Engineer: The target is bacterial phosphopantetheine adenylyltransferase: MGQHTFIRAVYAGTFDPMTLGHEDLVRRACGLFDEVVVAVADSRPKRPLFTLEERVEMAQASLARFERVVVVGFSGLLADFVRSRQARALIRGLRAVSDFDFEFQMAGMNRRLQPEVETLFLTPAEQYLFISSTMIREIAGLGGEVSEFVNPLVHQRLLDKLKAVG

The starting minibinder is: DAEKIFKKFYKELRKAKSEEEKEKVIRKYAKKLGIDKEMTDAILKSFRENGLDPLFVLVIIWNEYAVLNDQ

The two are predicted to dock like this:
């Protein structure tokens, strides 16, 4: 094997907000790919706590130390975005509550949708297996402590947003 | 419980005989999964452009669901 092919991966989500679990997955992906595109979905139907611009900014700040990371907001179908970036991999995070058998079947079927894109499953570090952005928003909204699960910038923005809303 | 919803979706989609019935099933289940009308319209356009393949649309909707729920 005497040549290196540039390999781009997409890691997509709402990231409302980005957690340390998401950061850990990106860190792991950077060890495998030449570029990791962190694709922040508009996700308007979920009525995110943060705007798309805010979520992109928080992700950029959270991931600033990673040289191979590009953070981009997007709207529309994920498949179209992946194609537009000429990505060869779609990264999926698996948490403790994920149904791996179903995820595995969906990954296999994705070849029908995008035959040149492989689905890769990554798991976050053990301390992040049970957290989600939804849980973080809910706990913080009730006045609970979440500083262990988010970047310090994200934590401050979360507190500021909840004070303004509330 | 998403797996249960997707299994029912695929079963109903396979039973639909006309394009119109298939689109009704897709709209029904996209709504159940929190996918809005604008996104559903994009999914249906892709479905029609790709030969009305039930597996194709199942995967598209799964990918959108996964993005909404941060994996």
């Amino acid at each position: 094997m005497g040549q290196h092919t540039f390999i781009r991966a997409v890691y997509a989500g709402t990231f409302d907000p980005m957690t340390l679990g998401h950061e850990d997955l990106v860190r792991r992906a950077c060890g495998l790919f030449d570029e990791v595109v962190v694709a922040v979905a508009d996700s308007r139907p979920k009525r995110p706590l943060f705007t798309l611009e805010e979520r992109v900014e928080m992700a950029q700040a959270s991931l600033a130390r990673f040289e191979r990371v590009v953070v981009v907001g997007f709207s529309g179908l994920l498949a179209d975005f992946v194609r537009s970036r000429q990505a060869r991999a779609l990264i999926r995070g698996l948490r403790a509550v994920s149904d791996f058998d179903f995820e595995f079947q969906m990954a296999g079927m994705n070849r029908r949708l995008q035959p040149e894109v492989e689905t890769l499953f990554l798991t976050p570090a053990e301390q992040y297996l049970f957290i989600s952005s939804t849980m973080i928003r809910e706990i913080a909204g009730l006045g609970g402590e979440v500083s262990e699960f988010v970047n310090p910038l994200v934590h401050q923005r979360l507190l500021d947003k909840l004070k303004a809303v509330g | 419980d998403a797996e249960k919803i997707f299994k029912k979706f695929y079963k109903e989609l396979r039973k639909a005989k006309s394009e119109e019935e298939k689109e009704k099933v897709i709209r029904k289940y996209a709504k159940k999964l929190g996918i809005d009308k604008e996104m559903t319209d994009a999914i249906l356009k892709s479905f029609r452009e790709n030969g009305l393949d039930p597996l194709f649309v199942l995967v598209i909707i799964w990918n959108e669901y996964a993005v909404l729920n941060d994996q």

Where do they meet?

Analyst: Mainly along the binder's fourth helix, which lies against a helical stretch of the target bearing Phe102, Met106, Met109, Asn110, Arg112 and Leu113. The binder's third helix reaches target Arg44, Gly76 and Leu77. All structures and binding outcomes here are predictions, with no measured affinities behind them.

Engineer: The opening round takes binder Trp62 to Met. The tryptophan rests against target Arg92, Phe102, Glu103 and Met106, and hydrogen-bonds to Glu103.

Analyst: Predicted affinity falls sharply. Methionine touches target Phe102, Met106 and Met109 but gives up Arg92 and Glu103, and binder Asp53 loses its salt bridge to target Arg112. Those polar losses may explain the drop.

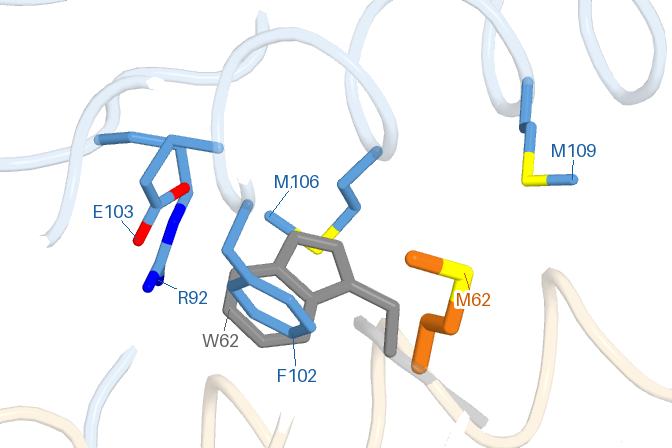
Binder Trp62 to Met near target Arg92, Phe102, Glu103 and Met106, with the old side chain gray, the new one orange and target residues blue. The close-ups each come from a single predicted structure, whose polar contacts are dashed; the text follows the consensus of the predictions, so the two can differ.

Engineer: What about binder Phe56 to Gln? It sits in the fourth helix, against target Leu113.

Analyst: That is predicted to be advantageous, and it becomes the incumbent. Glutamine lies along target Arg112 and hydrogen-bonds to its backbone, which a phenyl ring cannot do. That bond probably helps, as may a new one from binder Asn63 to target Arg92.

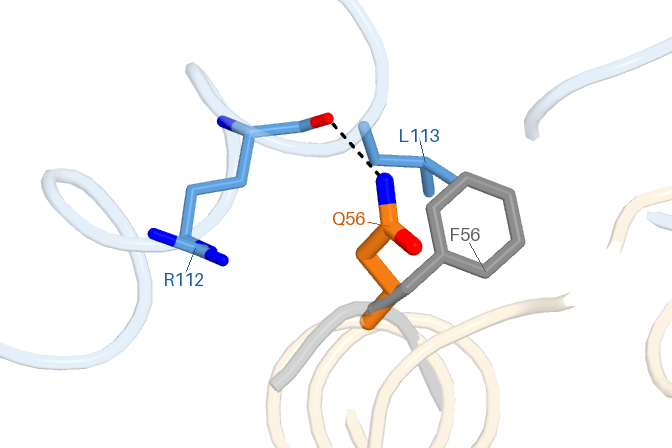
Binder Phe56 to Gln beside target Arg112 and Leu113.

Engineer: With Gln56 in place, binder Glu64 to Leu? The glutamate contacts target Leu77 and hydrogen-bonds to the backbone of Leu78.

Analyst: The design is much less likely to bind, by the model. Leucine finds no lasting partner on the target. Despite the hydrophobic neighbors, this position seems to need a polar tip for that backbone bond.

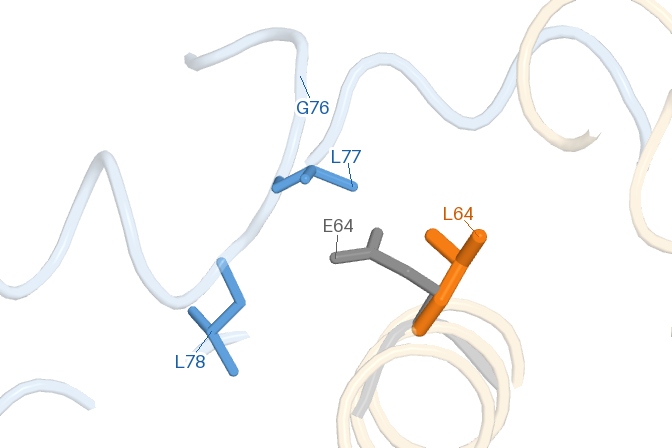
Binder Glu64 to Leu near target Gly76, Leu77 and Leu78.

Engineer: Binder Ile43, in the third helix, only grazes target Leu77. How does Ile43 to Met fare?

Analyst: It is predicted to be severely damaging. Methionine makes fuller contact with Leu77, while binder Val59 loses target Leu113 and binder Asp70 loses a hydrogen bond to target His22. The longer chain may shift the binder's seating.

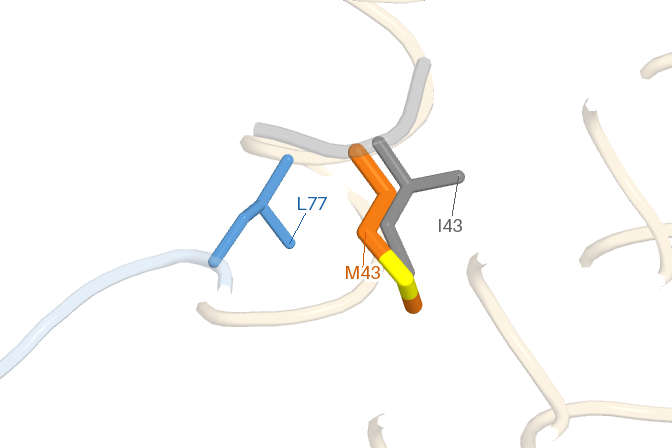
Binder Ile43 to Met beside target Leu77.

Engineer: And binder Asn63 to Arg? The asparagine touches target Leu78 and hydrogen-bonds to Arg92 and Asn110.

Analyst: Predicted affinity falls. Arginine keeps Leu78 and Asn110, reaches target Leu90 and bonds to Gln114, but the Arg92 bond goes. A long, positive side chain may sit poorly near the target's own arginine.

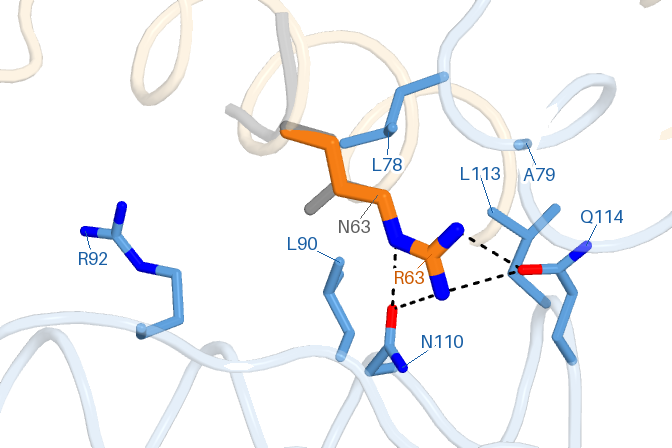
Binder Asn63 to Arg among target Leu78, Leu90, Arg92, Asn110 and Gln114.

Engineer: Binder Val59 nestles against target Met109, Asn110 and Leu113. What does Val59 to Glu do?

Analyst: By the model, binding becomes less likely. Glutamate keeps those neighbors and adds a hydrogen bond to the Asn110 backbone. That apparently cannot pay for fitting a larger, charged group into a mostly nonpolar spot.

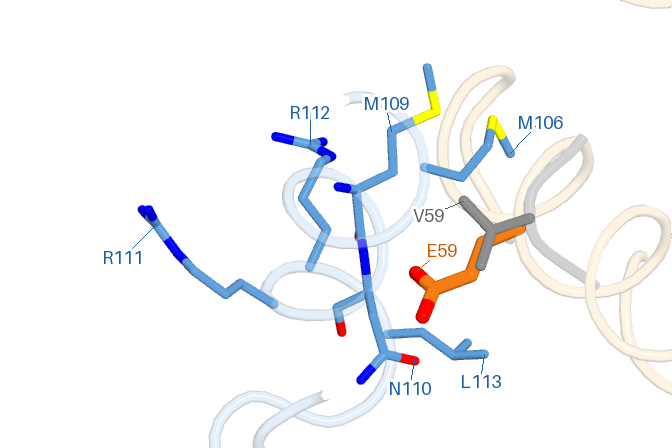
Binder Val59 to Glu facing target Met109, Asn110 and Leu113.

Engineer: In the first helix, binder Glu3 touches target Phe102 and lies near the like-charged Asp99. Glu3 to Lys?

Analyst: Predicted affinity holds about level, so the incumbent stays. Lysine keeps Phe102 and forms a salt bridge with Asp99. Water may screen these charges enough that the pairing matters little.

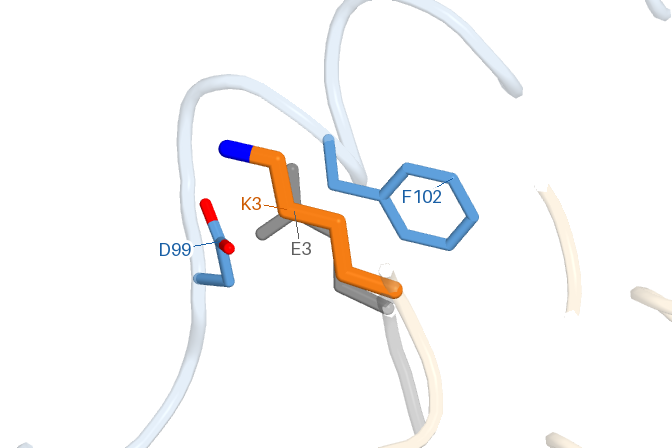
Binder Glu3 to Lys near target Asp99 and Phe102.

Engineer: What of binder Val59 to Tyr, replacing the valine against target Met109, Asn110 and Leu113?

Analyst: Predicted affinity drops steeply. Tyrosine hydrogen-bonds to Asn110 and trades Met109 for Met106, while binder Leu55 loses target Arg112. Together with the glutamate result, this suggests there is little room here.

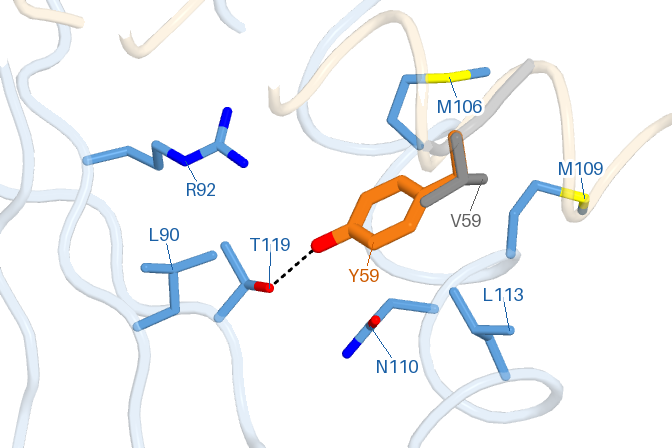
Binder Val59 to Tyr among target Met106, Met109, Asn110 and Leu113.

Engineer: Then binder Glu64 to Trp, replacing the side chain that touches target Leu77 and bonds to the Leu78 backbone?

Analyst: The mutation is predicted to be damaging. Tryptophan merely brushes target Gly76, and binder Asn63 loses its bond to target Arg92. Like leucine, it forfeits the backbone bond, a plausible shared cause.

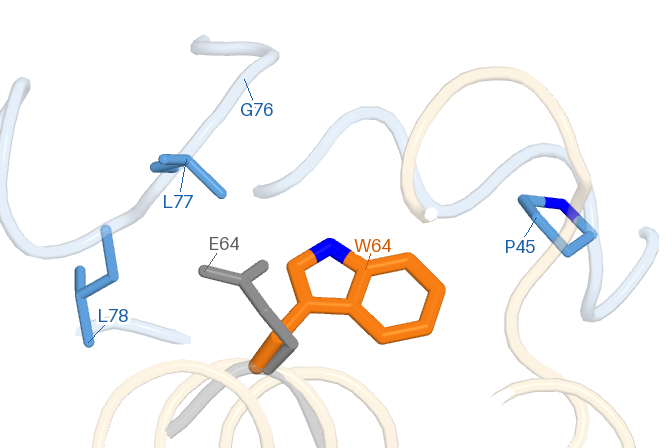
Binder Glu64 to Trp near target Gly76, Leu77 and Leu78.

Engineer: Binder Asn69 ends the fourth helix, in faint contact with target Lys46 and Arg95. Asn69 to Ser?

Analyst: It is predicted to be tolerated, without displacing the incumbent. Serine still skims Lys46. Nearby, binder Val67 and Asp70 lose hydrogen bonds to target Thr14, and Asp70 another to His22, so those bonds seem to carry little weight.

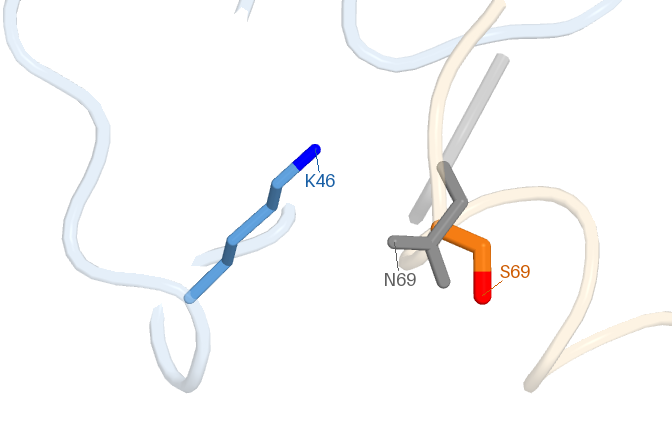
Binder Asn69 to Ser near target Lys46.

Engineer: How about binder Ile60 to Ser? The isoleucine leans on target Leu113.

Analyst: Predicted affinity hardly moves, and Ile60 stays. Serine scarcely reaches Leu113, but binder Phe47 now contacts that leucine and may compensate.

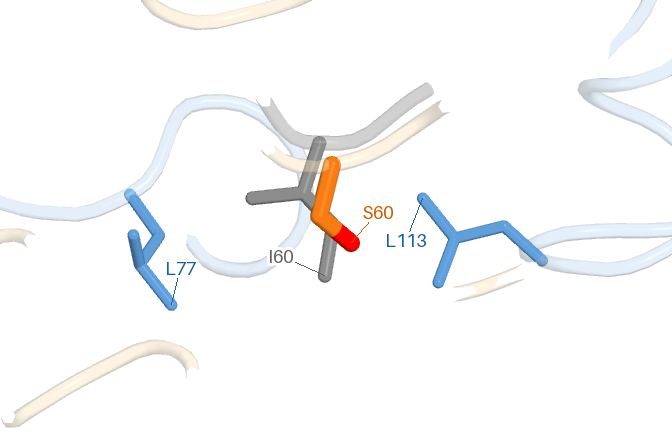
Binder Ile60 to Ser near target Leu77 and Leu113.

Engineer: And binder Val59 to Ala, at the position facing target Met109, Asn110 and Leu113?

Analyst: The design is more likely to bind, by the model, and becomes the incumbent. Alanine retains Met109 and Leu113 while releasing Asn110, and binder Asp53 gains packing against target Arg112. Since both larger replacements fare worse, a small side chain probably lets the helix settle more comfortably.

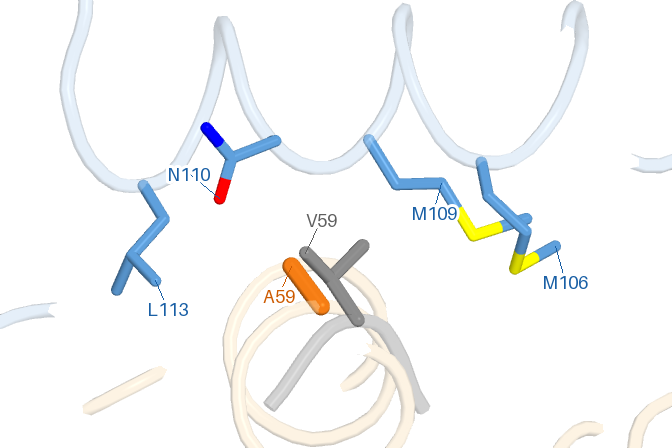
Binder Val59 to Ala facing target Met109, Asn110 and Leu113.

Engineer: Now carrying Ala59 too, what about binder Gln56 to Asn? The glutamine touches target Arg112 and Leu113 and bonds to the Arg112 backbone.

Analyst: Predicted affinity falls a long way. Asparagine keeps only Leu113. It has the same amide but is one methylene shorter, apparently too short to reach that backbone.

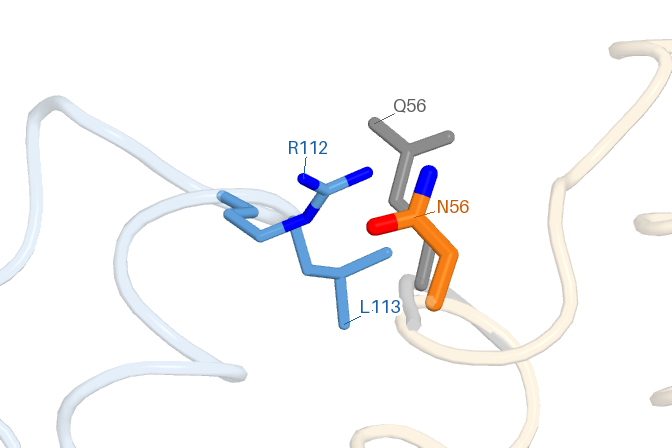
Binder Gln56 to Asn beside target Arg112 and Leu113.

Engineer: Binder Trp62 now contacts target Phe102, Glu103 and Met106. What does Trp62 to Met do in this incumbent?

Analyst: Here predicted affinity rises, and the mutation is kept. Methionine fits among target Phe102, Gln105, Met106 and Met109. Binder Tyr65 and Ala66 gain contact with Phe102, and Ala66 with Met106 too.

Unlike in the opening round, the tryptophan has no Arg92 contact or Glu103 hydrogen bond to lose, which may explain the reversal. Gln56 and Ala59 are both present now, so neither alone can be credited with it.

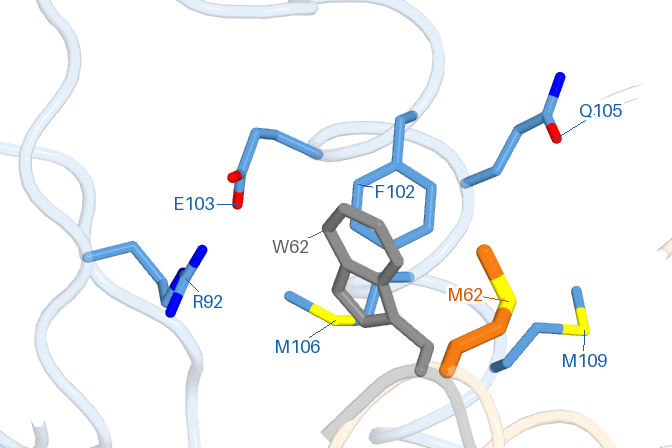
Binder Trp62 to Met among target Phe102, Gln105, Met106 and Met109.

Engineer: With Met62 carried forward, binder Gln71 to Asn? This terminal residue makes a backbone-to-backbone hydrogen bond with target Ser133.

Analyst: Binding is about as likely as before, by the model, so Gln71 remains. Asparagine touches target Ser132, and its backbone bonds to His22 and Arg95 instead. The tail seems able to swap partners at little cost.

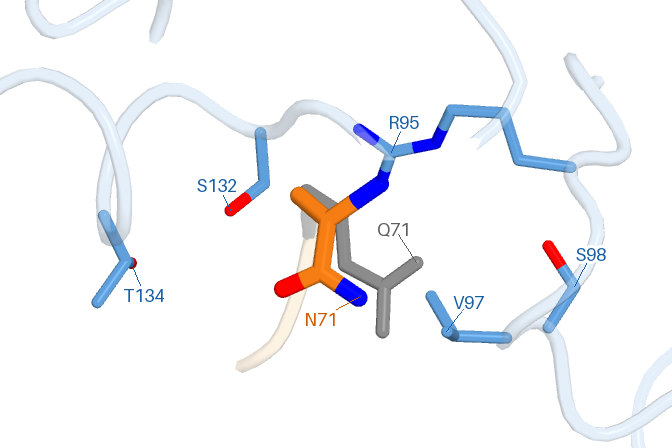
Binder Gln71 to Asn near target Arg95 and Ser132.

Engineer: Binder Glu19, in the second helix, has no persistent contact with the target. Glu19 to Ala?

Analyst: Predicted affinity is essentially unchanged, as is the incumbent. Alanine makes no lasting contact either, as expected away from the interface.

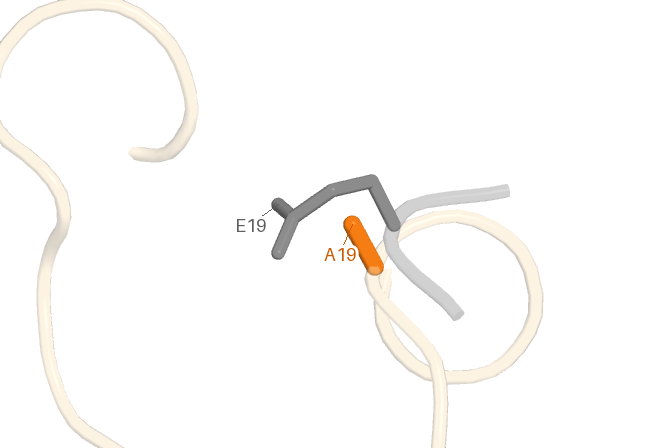
Binder Glu19 to Ala, with no target residue close enough to draw.

Engineer: And binder Leu55 to Asp? The leucine lies against target Met109 and Arg112 in the fourth helix.

Analyst: The swap is predicted to be tolerated, with no clear gain, so Leu55 stays. Aspartate keeps both neighbors and forms a salt bridge with Arg112, perhaps offsetting the loss of a hydrophobic side chain.

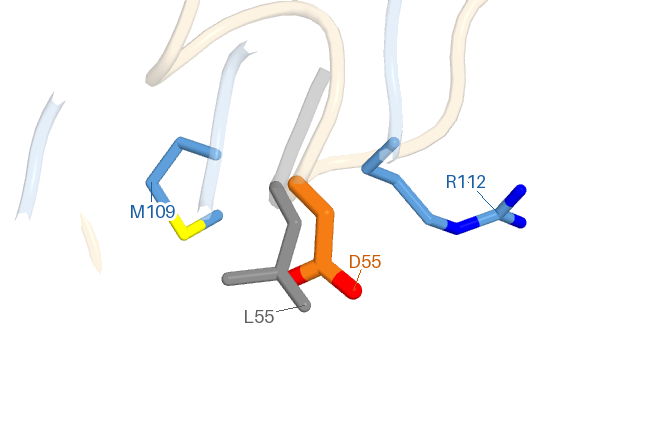
Binder Leu55 to Asp beside target Met109 and Arg112.

Engineer: Which design comes out best overall?

Analyst: The one combining Phe56 to Gln, Val59 to Ala and Trp62 to Met. It is predicted to be far more likely to bind than the starting design, with a confidently modelled interface. Its sequence is: DAEKIFKKFYKELRKAKSEEEKEKVIRKYAKKLGIDKEMTDAILKSFRENGLDPLQVLAIIMNEYAVLNDQ

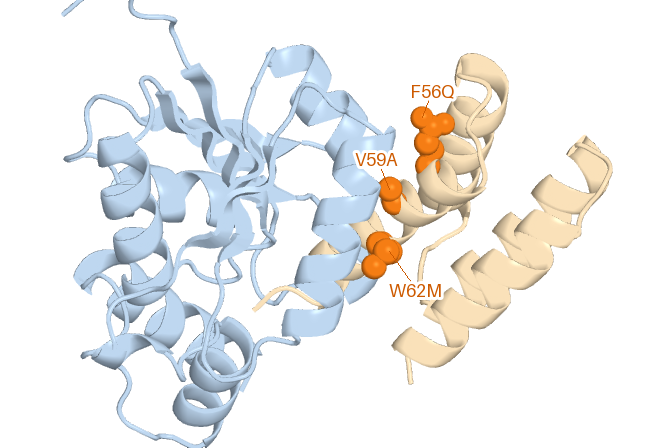
The final complex, with the target pale blue, the binder pale orange and side chains that differ from the start as orange spheres.

Engineer: So what does this target want from a binder?

Analyst: The predictions favor a helix fitted closely against the target's Phe102 to Leu113 stretch. On the binder, that means a small residue at 59 facing target Met109 and Leu113 and, once Gln56 and Ala59 are present, a flexible methionine at 62 beside target Phe102 and Met106. They also favor polar side chains of suitable reach: binder Gln56 for the target's Arg112 backbone, Asn63 for its Asn110, and Glu64 for its Leu78 backbone.

Binder positions 3, 19, 55, 60, 69 and 71 tolerate the substitutions tried, and the added salt bridges bring no clear predicted gain. The changes to avoid are enlarging 59, shortening Gln56 to Asn, and placing methionine at 43, arginine at 63 or a hydrophobic residue at 64.